The binder covers a mostly helical surface on the acetolactate synthase small subunit from Eubacteriales, where a patch of nonpolar side chains is bordered by charged and polar ones. The starting design is a 64-residue minibinder.

Target sequence: MKHVLSALVNNTPGVTSRVSSLFRRRGYNIDSFIGSSTEDERFSRLTIVVRGDDIVIAQVISQLQKLEDIISIEDIQQESMISKVLLFMKVKADVDDRVGIIVVANACNARVIEMSKDYLILEALDSEDRITEMIEIFKPYGIIELVKTGVVAMKR

Starting binder: NPFKGVVYLKGKKKKKIKKYKQLVKALKKMAKEVKEEQDGNYLIVTLLTDNGLLTLVVSLEDDN

In silico complex, binder last:
Amino acid sequence: MKHVLSALVNNTPGVTSRVSSLFRRRGYNIDSFIGSSTEDERFSRLTIVVRGDDIVIAQVISQLQKLEDIISIEDIQQESMISKVLLFMKVKADVDDRVGIIVVANACNARVIEMSKDYLILEALDSEDRITEMIEIFKPYGIIELVKTGVVAMKR
Amino acid sequence: NPFKGVVYLKGKKKKKIKKYKQLVKALKKMAKEVKEEQDGNYLIVTLLTDNGLLTLVVSLEDDN
């Protein structure tokens, strides 16, 4: 079960390291971990996607709350969450495939952002599940490489 | 205007039919409605996506 944890933290050096060390020591499974500035320069927001049952997630929250730098932490419920992942994906595109890839990308709400002789680069901004599905759609053409962000999330 | 696009999959028979089947399997997960048919030597699928209609076509014969 995936949980999206949103933590407001002091914007001080080392906070990310202390959080990651906690996860390493306890063996928690992290699918993604991002940190970014907030509207208040004193604070950063950490968004952490963790796999576990309710007991594991309660432990994670309890352990994080013990860190001095943690101001607050919330397990964002799926039904009240806004979330996105940004994907860049380089897809092999020979002469026979190029037009087809462009048409399929438009149908899937992916954008062609670069055309080269041997490949196309696609951009997609969508939910994590939609991004996963989109990667599968383009696998038959051949994925040369992909880069994606962690989950960006906010409570409604 | 809703999106409306057609993809004709080309190439060697075995490779393009495999690609067609793989694409259909993956696209069905995102589609609201799917209509699969065969018209003579062509496999055809029409998928209703959030952006509109997508049609894939593959010939059961070699292109070249």

Every structure and binding outcome here is computed rather than measured.

The binder's first helix lies along target E133, E136, I137, P140 and Y141, while its first strand crosses target G100, V103, N106 and A107. Binder K19 and D50 form salt bridges with target D97 and R130, respectively. Each candidate is made from the template, the best design so far. Residues belong to the binder unless marked as the target's.

## Candidate 1

The model suggests that L27→V/N51→E leaves affinity far lower than before. In the template, L27 rests against target I137, and N51 hydrogen-bonds to the backbone of target N106. Valine shortens the helix side chain and glutamate adds charge to the loop, but the variant cannot be placed reliably, so the cause stays open.

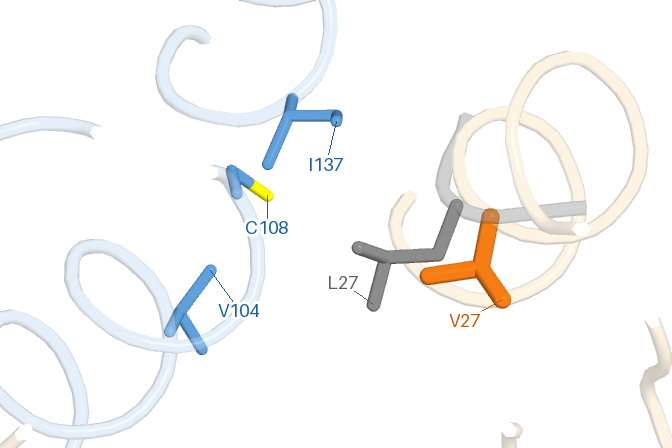
L27→V overlaid on the template's pose, with the old side chain gray, the new one orange, and target V104, C108 and I137 blue. Only one of the repeated predictions is pictured each time, with dashes for its possible hydrogen bonds; the text counts only contacts that most of the models share.

## Candidate 2

The K10→R/K19→G/L23→W variant's predicted affinity drops sharply. Its binding geometry is uncertain. K10 only grazes target D96, but glycine removes the side chain that pairs with target D97 and may loosen the helix. Tryptophan may also crowd the spot where L23 meets target P140 and Y141.

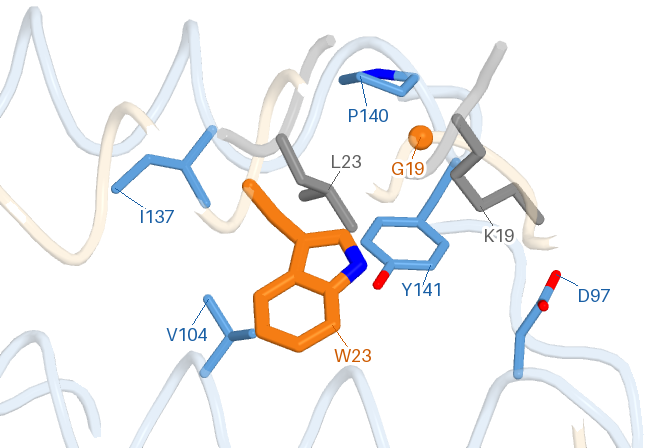
L23→W and K19→G beside target D97, P140 and Y141.

## Candidate 3

With F3→W/Q22→R/K29→R, the modelled association seems to deteriorate badly. F3 lies over target V103, N106 and A107 in the template, Q22 meets target P140, and K29 brushes target E133. All the replacements are larger, so crowding is plausible, though no dependable complex emerges to show it.

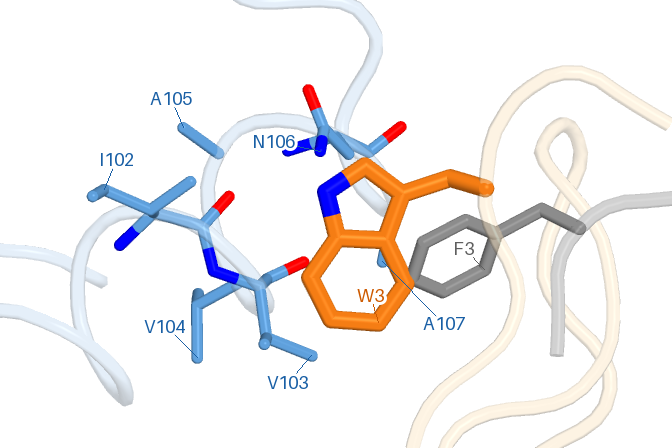
F3→W overlaid on the template's pose near target V103, N106 and A107.

## Candidate 4

The model puts affinity far lower after A26→K/K29→Y/M30→Y, and settles on no clear arrangement. In the template, A26 sits against target E136 and I137, and M30 reaches among target C108, R130, E133 and I137. Adding bulk at several neighboring helix positions may keep the helix from seating, but no single change can be blamed.

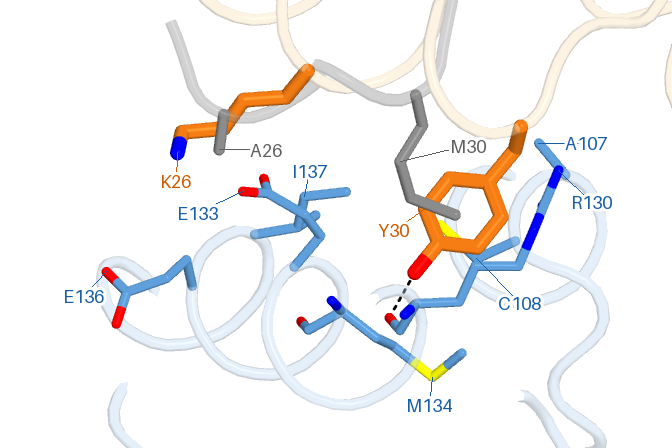
M30→Y and A26→K with target C108, R130, E136 and I137.

## Candidate 5

The M30→D/N51→E variant's computed affinity falls steeply. Aspartate would put a short, charged group where methionine meets target I137 and E133, probably losing nonpolar contact and repelling the glutamate. The complex is too uncertain to confirm this, and N51→E, shared with candidate 1, may contribute.

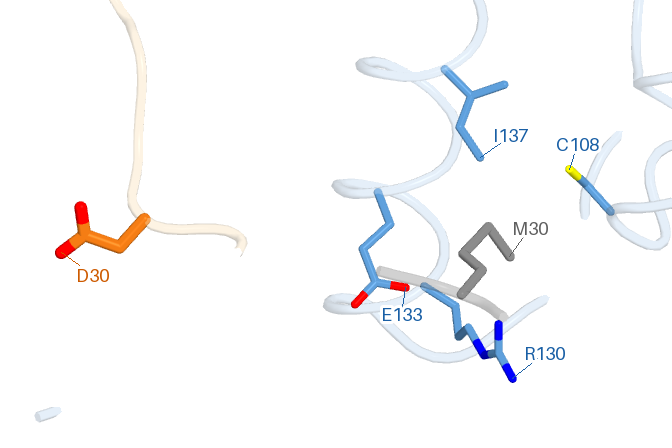
M30→D overlaid on the template's pose among target C108, R130, E133 and I137.

## Candidate 6

With A26→Y, the predicted association seems to weaken. Tyrosine touches target E136 and I137, just as alanine does, so the large ring gains no new partner. This isolated change suggests that a small side chain better suits the close approach of the helices.

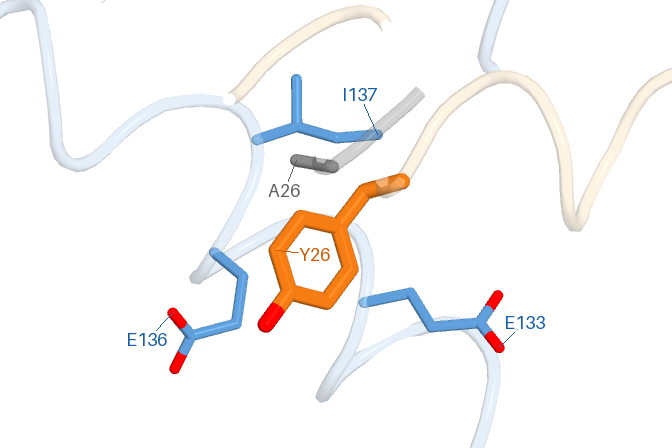
A26→Y beside target E133, E136 and I137.

## Candidate 7

The model suggests that K19→H/A26→L/M30→W leaves affinity much lower. Histidine is shorter than lysine and mostly neutral, a poor substitute in the salt bridge to target D97. The other changes both add bulk facing target I137. Without a trustworthy structure, either explanation remains possible.

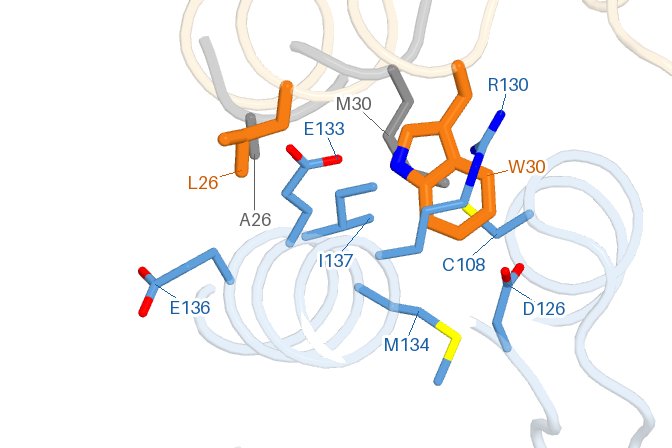
M30→W and A26→L near target C108, R130, E136 and I137.

## Candidate 8

The F3→D/K4→D/L23→F variant's expected affinity decreases greatly, and its placement is unresolved. K4 has no lasting target partner. Aspartate at position 3 brings charge toward nonpolar target V103, while a rigid ring at 23 may fit target P140 and Y141 less well than leucine.

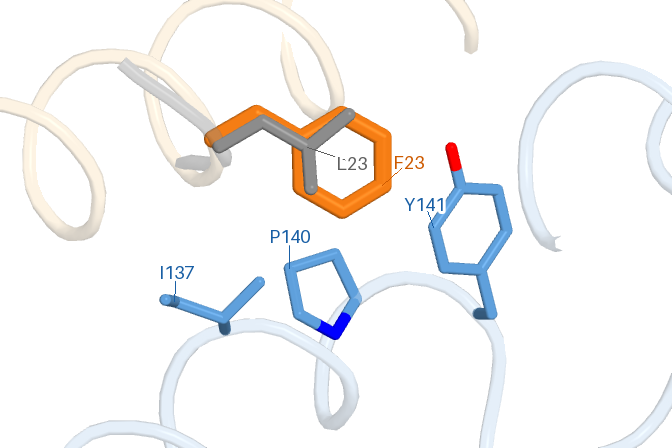
L23→F overlaid on the template's pose against target I137, P140 and Y141.

## Candidate 9

With F3→K/V6→F/T49→I, the modelled association seems to hold. Lysine gives up the contacts of F3, isoleucine loses the hydrogen bond from T49 to the backbone of target A107, and position 6 still only skims target V103. The contacts do not explain why these losses cost so little. The starting design remains the template.

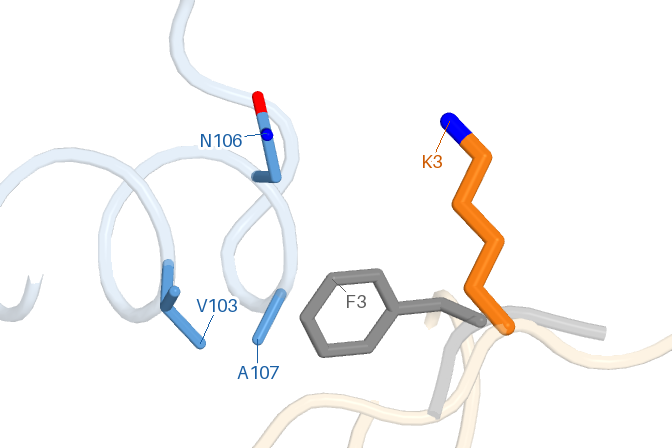
F3→K near target V103, N106 and A107.

## Candidate 10

The model indicates far lower affinity for V6→I/K19→H/L54→Q, with no reliable bound geometry. V6 is marginal to the interface. Histidine again threatens the pairing with target D97, and glutamine makes polar the side chain that leans on target A107. Either could contribute.

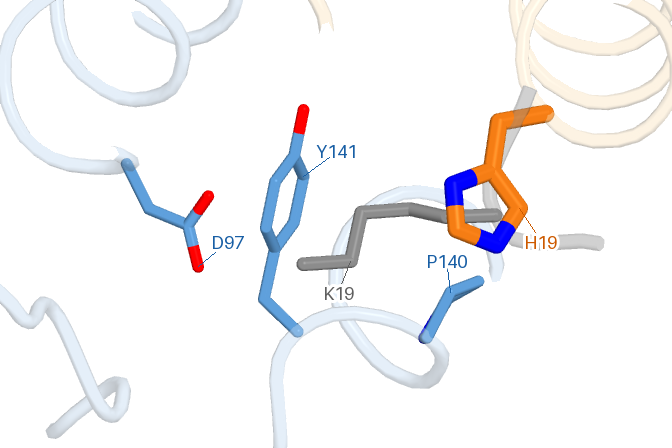
K19→H beside target D97, P140 and Y141.

## Candidate 11

The M30→Y variant's predicted affinity increases. Tyrosine keeps contact with target C108, R130 and I137, though not E133. It adds a hydrogen bond to the backbone of target C108, and its own backbone bonds to target R130. These gains appear to outweigh a new approach between like charges, binder D50 and target D126. The loss in candidate 4 therefore probably involves the accompanying changes. This candidate becomes the template.

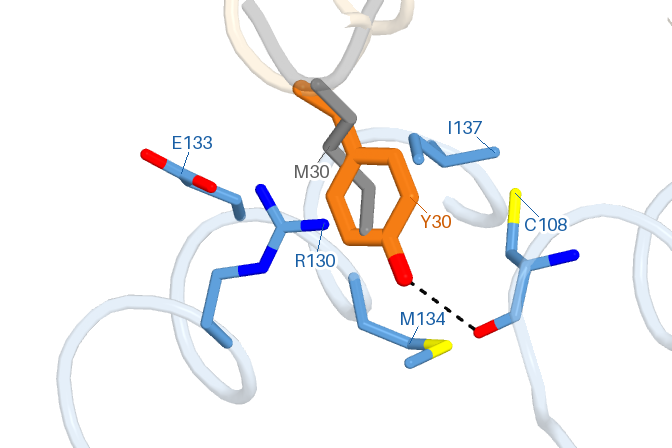
M30→Y among target C108, R130, E133, M134 and I137.

## Candidate 12

With L47→F/N51→Q, the computed association seems to improve. Glutamine stays against target A107 and N109 but loses the hydrogen bond to target N106, and position 47 has no persistent target contact before or after. Binder D50 is no longer close to target D126, which may relieve repulsion. The changes cannot be credited separately, and both enter the template.

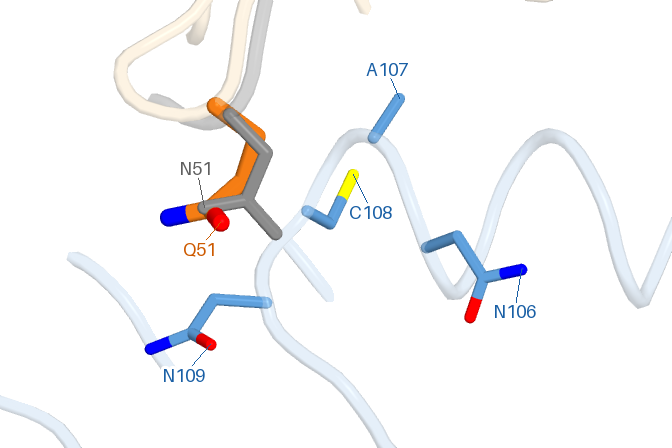
N51→Q beside target N106, A107, C108 and N109.

## Candidate 13

The model suggests that Q22→F/Y30→R/L54→V leaves affinity far below the template's. Arginine would bring positive charge next to target R130 in place of a well-seated ring. Valine may fall short of target A107, and phenylalanine adds bulk at target P140. The modelled complex is too doubtful to separate these effects.

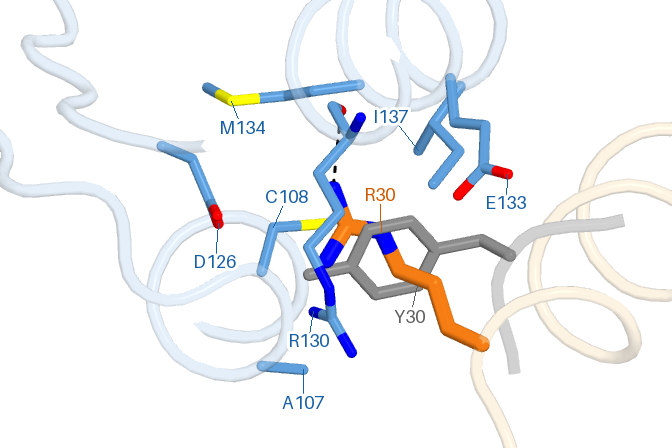
Y30→R near target C108, D126, R130 and I137.

## Candidate 14

The F3→S/V7→Y/Q22→V variant's predicted affinity decreases heavily, and no convincing placement emerges. V7 fits against target G100 and V103, where tyrosine may be too large. Serine removes the aromatic surface at position 3, and valine is less suited to a helix than glutamine.

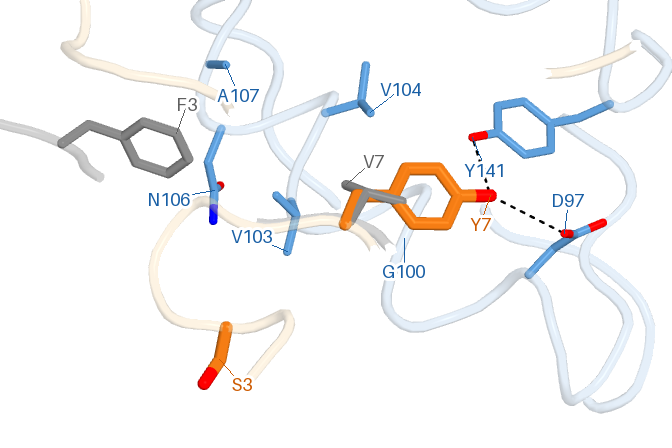
V7→Y and F3→S near target G100, V103, N106 and A107.

## Candidate 15

With Q22→H/Y30→F/L54→F, the modelled association seems to worsen greatly. F30 loses tyrosine's side-chain hydrogen bonds but reaches target E133 and M134, and H22 bonds to the backbone of target E136. F54 extends to target V103, while F3 loses its contacts, perhaps displaced by the new ring. Candidate 9 tolerates losing those contacts, however, so this is at best a partial explanation.

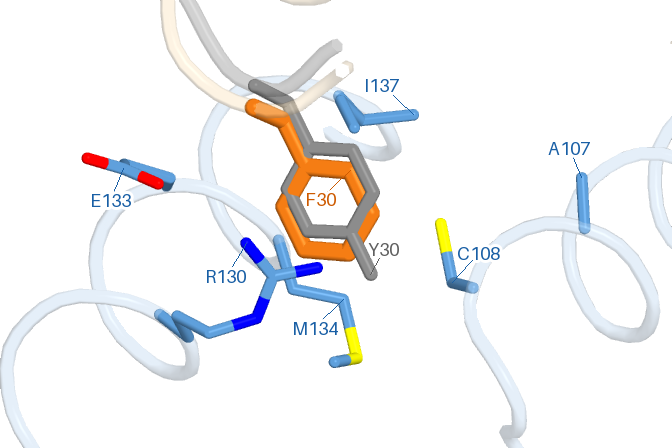
Y30→F among target C108, R130, E133, M134 and I137.

## Candidate 16

The model gives K19→A/Q22→R/L27→F much lower affinity and no dependable orientation. Alanine cannot form the salt bridge to target D97, phenylalanine may crowd target I137, and arginine lengthens the side chain at target P140. Their individual effects remain unknown.

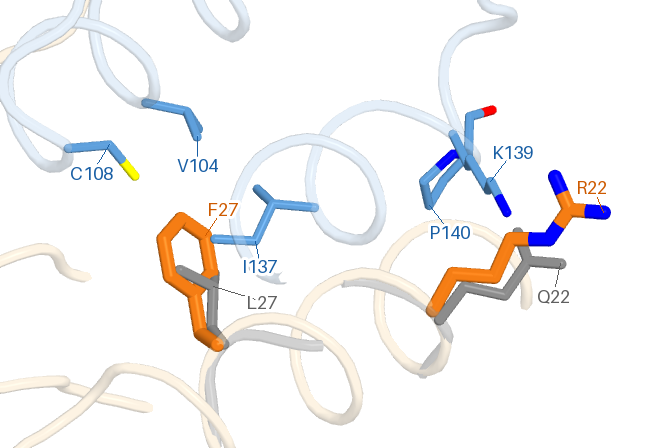
L27→F and Q22→R overlaid on the template's pose near target V104, I137 and P140.

## Candidate 17

The Y30→F/D39→K/V45→A variant's computed affinity rises. F30 keeps contact with target C108, R130 and I137, adds target M134, and retains its backbone hydrogen bond to target R130. The hydroxyl thus appears dispensable here, suggesting that the loss in candidate 15 involves Q22→H or L54→F. Positions 39 and 45 make no stable target contact but could act through the fold, so phenylalanine cannot take sole credit. All three changes are kept.

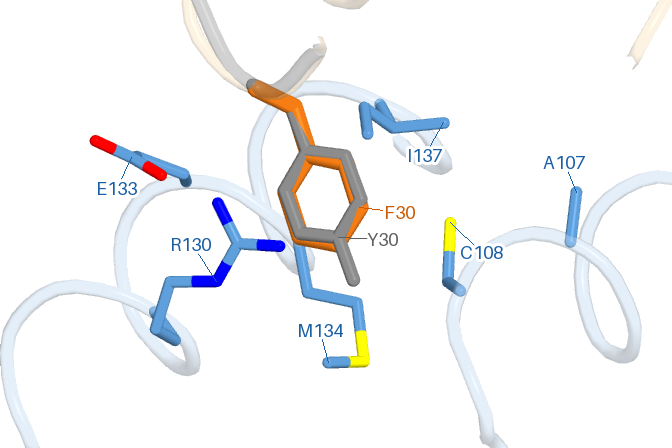
Y30→F with target A107, C108, R130, M134 and I137.

## What the predictions favor

Candidate 17 is the best design overall, with predicted binding far better than at the start. It carries M30→F/D39→K/V45→A/L47→F/N51→Q.

Final binder: NPFKGVVYLKGKKKKKIKKYKQLVKALKKFAKEVKEEQKGNYLIATFLTDQGLLTLVVSLEDDN

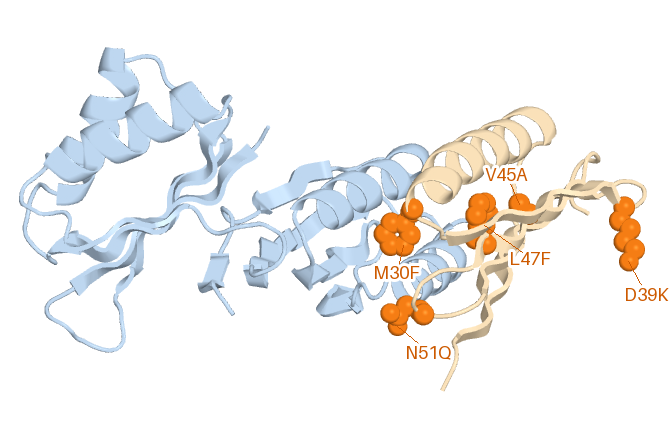
The final complex, with the target pale blue, the binder pale orange, and side chains that differ from the start as orange spheres.

The predictions favor a closely fitted nonpolar helix face, with L23, a small A26 and L27 around target I137. At position 30 they favor tyrosine or phenylalanine against target C108, R130 and I137, and only tyrosine's benefit is shown in isolation. Compact V7 covers target G100 and V103, while L54 and a neutral amide at 51 meet target A107. Salt bridges from K19 to target D97 and from D50 to target R130 flank this patch. F3 and T49 also contact the target but appear more replaceable.

The clearest thing to avoid is bulk at position 26. Candidates that put charge at 30, introduce glutamate at 51, or replace K19, Q22 or the interface leucines all fare much worse in the model, though each carries several changes, so those cautions are less certain.